# Designing a minibinder against a Gemmatimonadota luciferase domain-containing protein

A histidine stands out at this site, on a loop just past the end of a strand, with an aspartate for a neighbor. It belongs to a luciferase domain-containing protein from Gemmatimonadota, and the sequence here may be only one domain of that protein. All the structures and outcomes below come from computation, and no affinity has been measured.

Target sequence: MTGAEREAFALRVMKEVRRWPGVQMRTHVNPLAEDPDDGIEFRLYGRQIGHVHHDCSVHVSLTRALKQTVIEQGLALPLVQAGSPAWVAFLPEIPEDAQRVIWLLRLNYVRLRRQRLSPDAAAASELLREHEGALGELTPSIATVLQRTQARAPRPLPPMT

Starting binder, 63 residues: SENLRRMIRMLERGDDVDESLAEIAEEAGDENEEVVIIRAFATAYKRGYITYDQVISALKSFL

Here is the predicted structure of the unmutated complex.
């Protein structure tokens, strides 16, 4: 991508994803680098959804099951770094690839919201339905894996040491 | 949007990108969402991914 194409891609992803309720943008940090600023990350409930590097390469923190189905359908690449068995990568080639990246981040957002939502929270359920609608029609394998993460009761916070 | 407008004004008068970011980040804090946005495009510029004018246009698009 050209500089103008990278800018258009990054703006589209940032402007959409930062609007999702509960999402916080943070600088993505590599503490081992001389310059630790390694892009933008999106977080929900203190957990990273994914991040975008300055070269526009993208990593998304899925589950092992979602990773497998997404890769098998050609929607992302495996990320084979040590300690990253649930992560996928996406390498945008055109600015319109922002649509695929937003879709991947949204899949993960919906997964994380389902894990954190009380079944009795009607307003939170409406928000979740909006984002589920924005994913569009899921293949049966993705839909099945996503559904397995539904309807968990909230857990108490562990004791602090 | 106060921090974005300030950064845009500093850059439009030709100020250094790193010095401008540092001043705004000192006042608003590193976790301020506008500082995060400014830092992202400032660093992309420093690494040669985008031009100085593209930083300005990117920041303006958030107003």

The histidine is target H54. The site also includes a helix running through G3 to R18, a strand carrying M25, R26 and T27, further strand residues such as I40 and V52, and the loop aspartates D35, D37 and D55. The binder meets it mainly with helices 3 and 4. Each round makes two substitutions in the reference, meaning the best design so far.

## The rim of the site

Round 1 puts E33Y and R39V into helix 3 of the starting design, and computed binding goes down sharply. Binder E33 forms a salt bridge with target R18 and lies against target M25, whereas tyrosine only grazes R18. Binder R39 reaches across target T27 and D37, which the short valine hardly manages. Either loss could matter, and new contacts from binder R47 to target D38 and H54 do not compensate. The reference stays.

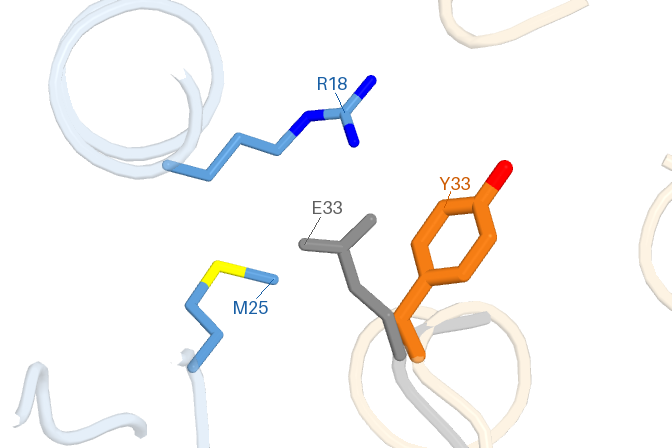
E33Y beside target R18 and M25, with the old side chain gray, the new one orange and target residues blue, as in all the close-ups. Only one of the repeated predictions is pictured each time, with dashes for its possible hydrogen bonds; some don't hold up in repeat predictions, and the text doesn't count them.

Round 2 tries E31N in a loop and F62L at the end of helix 4. Computed binding holds about level, so neither is kept. Asparagine still touches target R26 but gives up the salt bridge. Binder F62 spans target L11, M14, K15 and R18, while leucine reaches only L11 and K15, and binder S61 loses a hydrogen bond to K15. Neither the bridge nor the full reach of the ring seems essential.

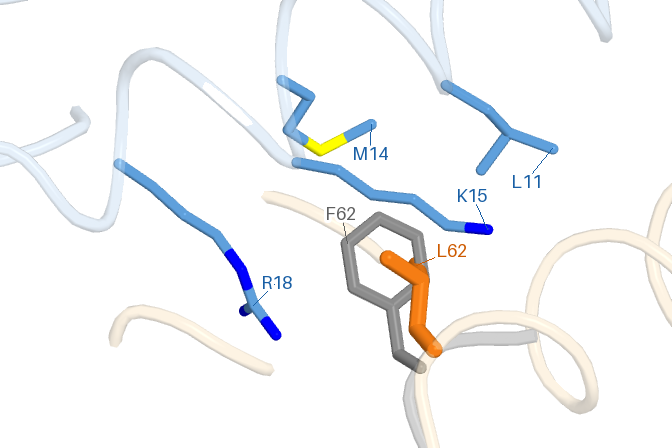
F62L with target L11, M14, K15 and R18.

Round 3 combines M10R with R47K, and the result is expected to be a stronger binder. Position 10, in binder helix 1, has no steady target contact before or after. Binder R47, in helix 3, has a salt bridge to target D35 and a hydrogen bond to the D37 backbone; lysine trades both for a place against target H54. That may be the better placement, but the contacts do not clearly explain the gain, and M10R could act indirectly. Both enter the reference.

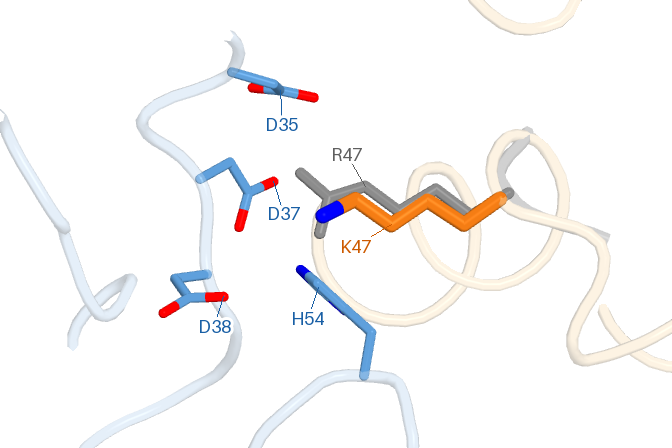
R47K with target D35, D37, D38 and H54.

## The central face and its flanks

Round 4 introduces A40G in helix 3 and A58G in helix 4. Computed binding goes down, and both are dropped. Binder A40 rests on target I40, and binder A58 on target E7 and L11; the glycines only brush these residues. Contacts from binder I37 to target M14, I50 to target G3, and S57 to target E7 also disappear. Glycine removes packing surface and tends to destabilize helices, and either effect could contribute.

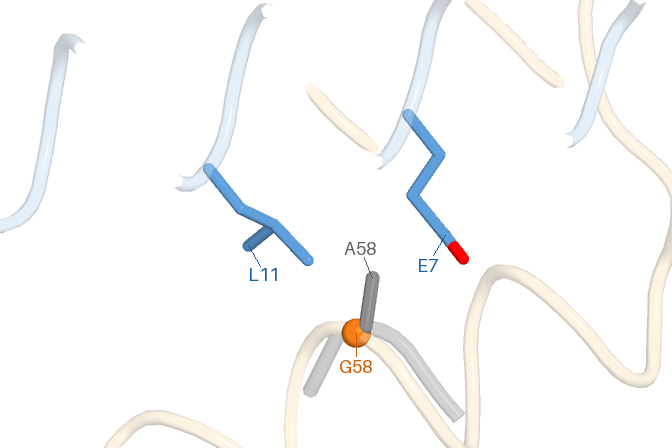
A58G with target E7 and L11.

With A44I and Y49L, round 5 is expected to give a weaker binder. Isoleucine in helix 3 makes fuller contact with target H54 than alanine does. However, binder Y49, in the following loop, lies against target R6, H54 and D55, and leucine makes only glancing contacts there. The hydrogen bond from binder S57 to target E7 goes too. Losing the broad, partly polar tyrosine is a plausible cause, though it is not tested alone. Neither substitution is kept.

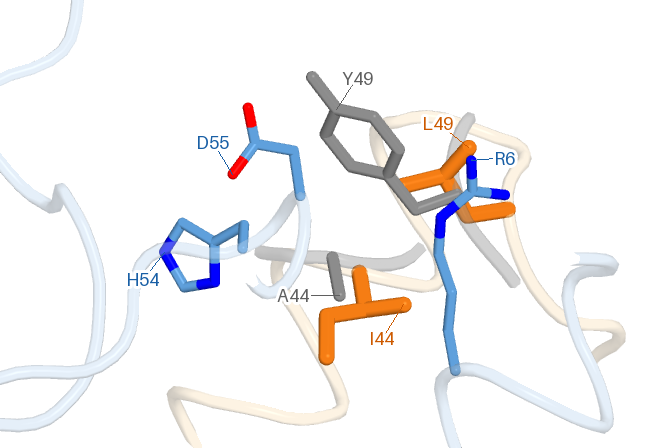
Y49L and A44I with target R6, H54 and D55.

Round 6 pairs R39N with F62L, and computed binding goes down a long way. Asparagine hydrogen-bonds to target D37 but no longer covers T27, and binder T43 loses its own hydrogen bond to D37. Leucine again reaches only target L11 and K15. Since F62L is tolerated in round 2, suspicion falls on R39N: a long, positive side chain probably suits this acidic loop better than a short amide. The reference is unchanged.

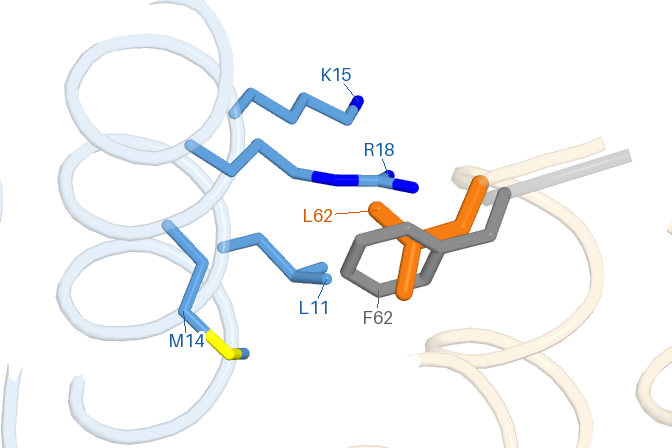
F62L against target L11, M14, K15 and R18.

In round 7, E31K and A44Y send computed binding up. Lysine gives up the salt bridge to target R26 but stays against it and gains a backbone hydrogen bond. Where binder A44 scarcely reaches target H54, tyrosine contacts E7, A10 and H54, linking the target's helix to its histidine loop. Binder Y49 shifts from H54 toward target G3 and A4. Filling the room at position 44 is a reasonable explanation, although E31K may share the credit. Both are carried forward.

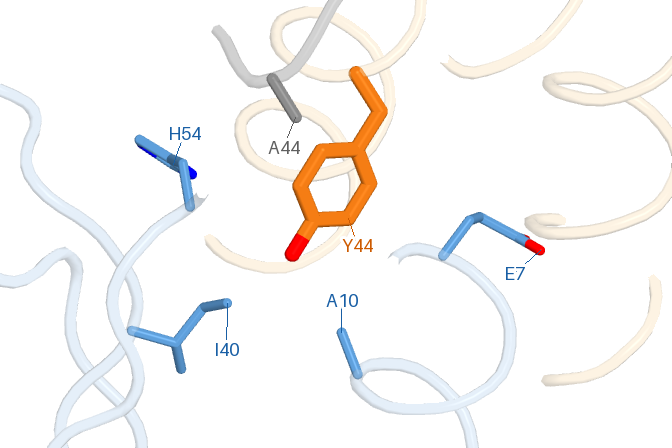
A44Y with target E7, A10, I40 and H54.

Round 8 tests A40V and A58F, which are expected to make a much weaker binder. Valine adds target M14 to the existing I40 contact, and phenylalanine presses more fully against target E7 and L11. The only contact lost is a backbone hydrogen bond between binder Y49 and target A4, so the contacts explain little. The ring may crowd the target helix, or the branched valine may sit poorly in helix 3. Both are discarded.

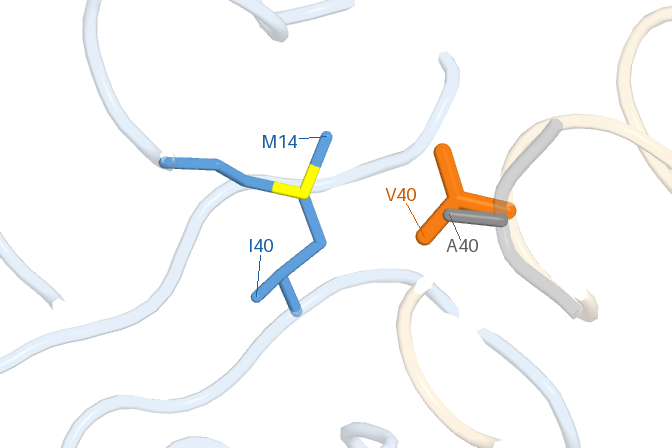
A40V with target M14 and I40.

## The target's strand edge and the end of helix 4

Round 9 makes R39Y and F62Y. Computed binding goes down steeply, and the reference stays. The binder cannot be placed reliably, so there are no new contacts to interpret. The substitutions remove the positive charge beside target D37 and add a hydroxyl to the ring that normally lies by target L11 and M14, but their effects cannot be separated.

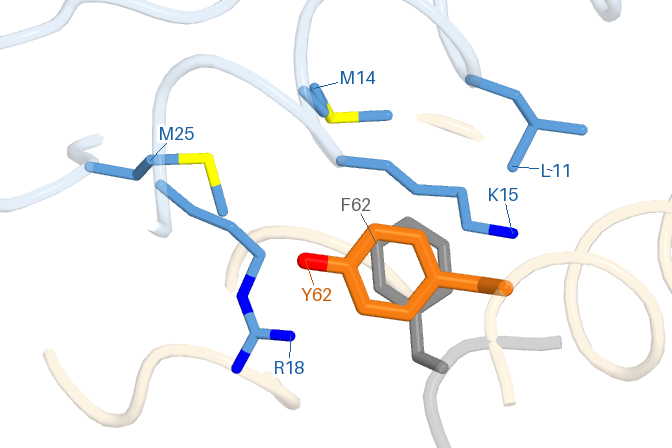
F62Y with target L11, M14, K15, R18 and M25.

V36E and F62M follow in round 10, and this design is also expected to be a far weaker binder. Its position on the target is again too uncertain to read. In the reference, binder V36 sits against target M25 and R26, where a charge might be costly to bury. Methionine keeps position 62 nonpolar, like the tolerated leucine, making V36E the likelier cause. Neither is retained.

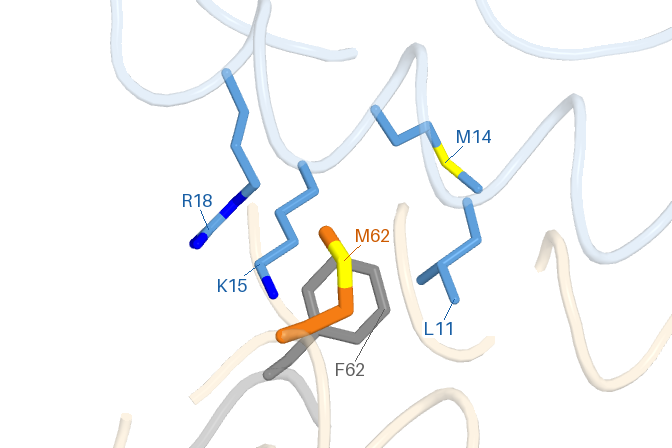
F62M with target L11, M14, K15 and R18.

Round 11 brings V36P and R39H, with computed binding going down heavily. Proline touches target R26 and T27 instead of M25 and R26, and histidine keeps target D37 but loses T27. Nearby, binder E33 loses its salt bridge to target R18, and binder K31 stops lying against R26. Proline may distort helix 3, while histidine lacks arginine's reach and dependable charge. The reference stands.

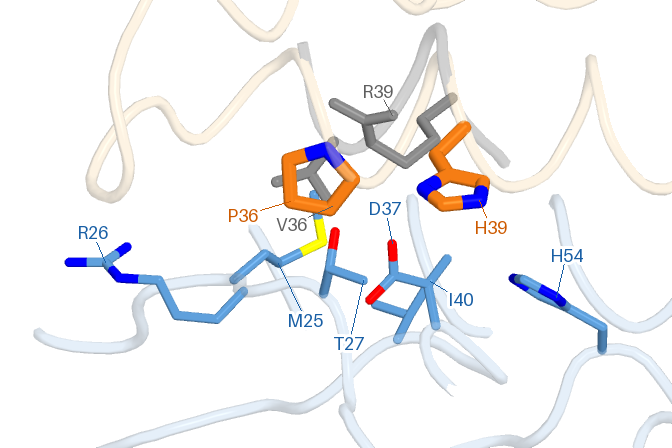
V36P and R39H with target M25, R26, T27, D37, I40 and H54.

## The surface between the target's helix and strands

Round 12 installs A40F and Y44M, and computed binding goes up. Binder A40 touches only target I40, but phenylalanine extends to target A10, M14, G39, V52, H53 and H54 as well. Methionine at 44 stays against target H54 and exchanges E7 and A10 for R6. The ring appears to fill a largely nonpolar pocket that valine in round 8 could not span, and the flexible methionine may leave it room. The two are not tested separately, and both join the reference.

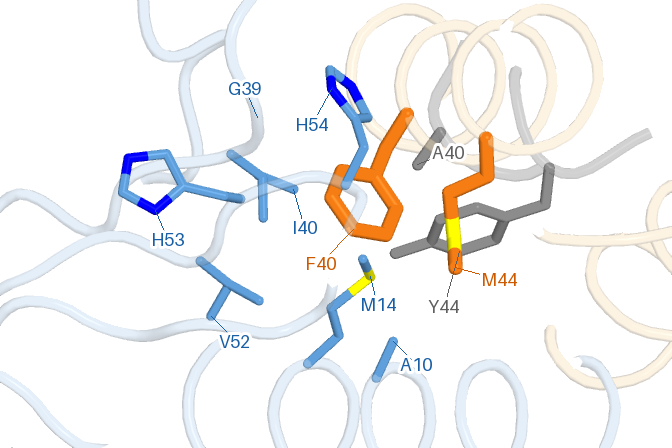
A40F and Y44M with target A10, M14, G39, I40, V52, H53 and H54.

Round 13, E33D with Q54L, leaves computed binding essentially unchanged. The shorter aspartate keeps target M25 but loses the salt bridge to R18. Leucine in helix 4 adds target G3 and A4 to the E7 contact that glutamine makes. A loss and a gain may cancel, or both may be minor. Either way, the missing R18 bridge alone is unlikely to explain round 1. Neither is adopted.

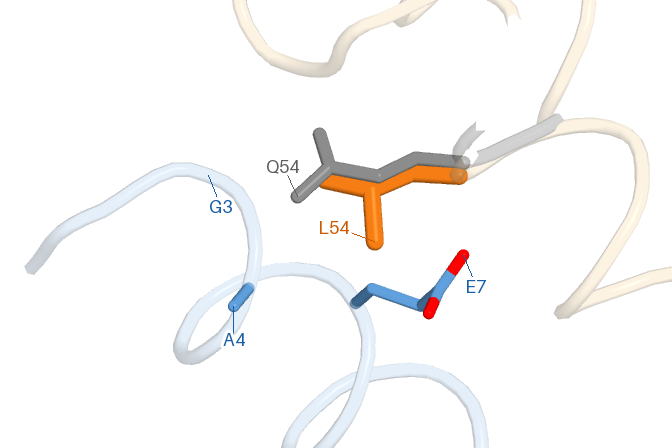
Q54L with target G3, A4 and E7.

For round 14, the substitutions are K31D and F62L, and the design is expected to bind about as well as the reference. Aspartate restores a salt bridge to target R26, while leucine once more gives up target M14 and R18. As in round 2, leucine is tolerated, and the charge at binder position 31 seems to matter little. The reference keeps K31 and F62.

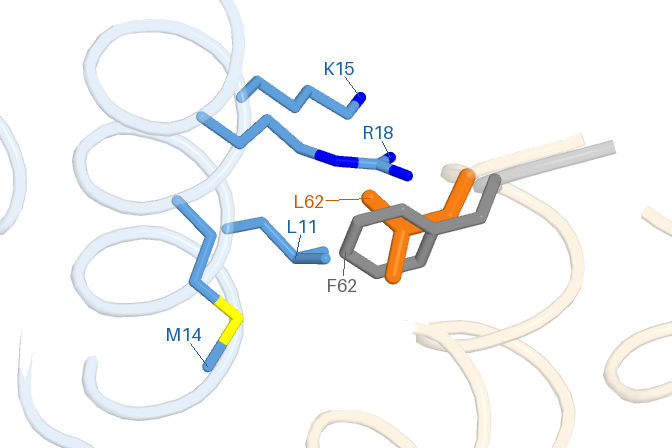
F62L next to target L11, M14, K15 and R18.

Round 15 tries F40Y and F62R, giving what is expected to be a weaker binder. Tyrosine keeps the phenylalanine's pocket contacts and adds a hydrogen bond to the target H53 backbone. Arginine retains only target L11 and brings its positive charge close to target R18. Repulsion and lost nonpolar contact are the more evident explanation, though burying the tyrosine hydroxyl could also carry a cost. Both are set aside.

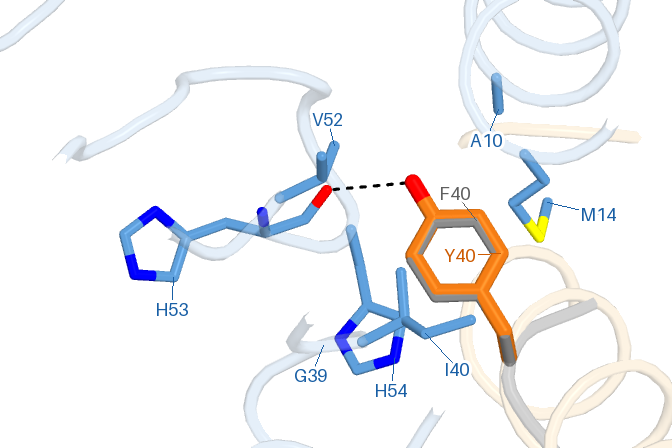
F40Y with target A10, M14, G39, I40, V52, H53 and H54.

## The histidine loop and the target helix

With K47Q and S61Q in round 16, computed binding hardly moves. Binder K47 by now hydrogen-bonds to target H54 as well as lying against it, and glutamine keeps only the packing. Glutamine at 61 loses serine's side-chain hydrogen bond to target K15, keeps the backbone one and gains contact with target L11. Neither lost bond looks essential, and the reference carries on unchanged.

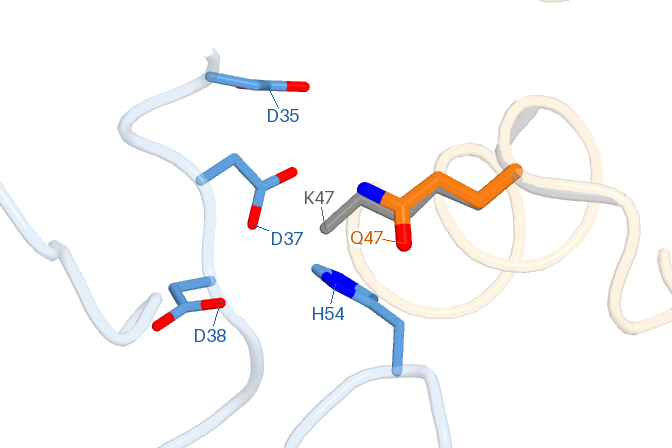
K47Q with target D35, D37, D38 and H54.

Round 17 combines K47G and A58H, and computed binding goes far down. Glycine has no steady target contact, abandoning H54. Histidine touches target E7 and L11 and hydrogen-bonds to E7, but binder F40 loses target V52 and H53, and binder F41 loses target A10. A bulky residue at 58 may keep the binder from seating fully, consistent with round 8, though glycine could also loosen helix 3. Neither is kept.

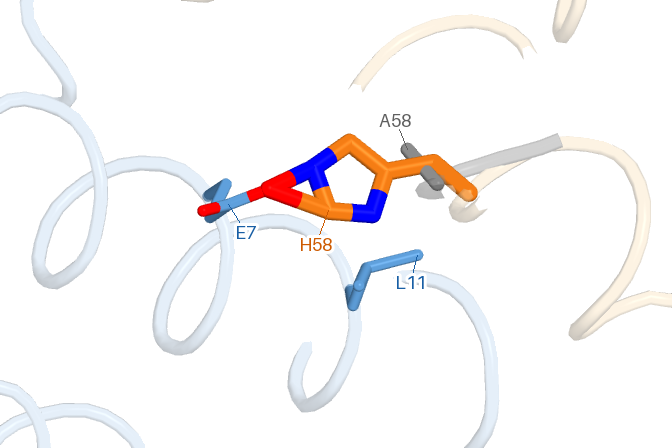
A58H with target E7 and L11.

## What this target wants from a binder

The best design comes from round 12 and differs from the start by M10R, E31K, A40F, A44M and R47K. It is expected to be a much stronger binder, and its interface is predicted with confidence.

Final sequence: SENLRRMIRRLERGDDVDESLAEIAEEAGDKNEEVVIIRFFATMYKKGYITYDQVISALKSFL

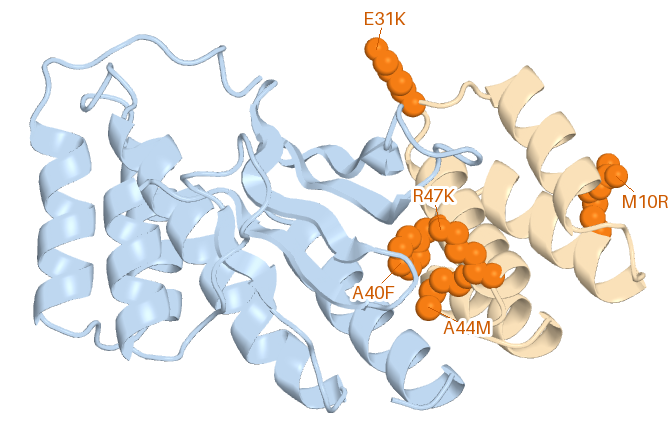
The whole final complex, with the target pale blue, the binder pale orange and the side chains that differ from the start as orange spheres.

The predictions favor a nonpolar center, with binder F40 in the pocket around target M14, I40 and V52, and binder F41 against target A10, L11 and M14. Around target H54, they favor a substantial side chain at binder position 44 (methionine alongside F40), lysine or glutamine at 47, and tyrosine at 49.

At the edges, they favor keeping binder R39 across target T27 and D37, since every design that replaces it fares far worse. They also favor valine at 36 against target M25, alanine at 58 against the target helix, and phenylalanine or leucine at 62. Binder positions 31, 54 and 61 look more forgiving.

The predictions argue against glycine or proline in the contacting helices, an acid at binder position 36, a ring at 58, and a positive charge at 62 near target R18. Because the substitutions come in pairs, each of these preferences remains an inference.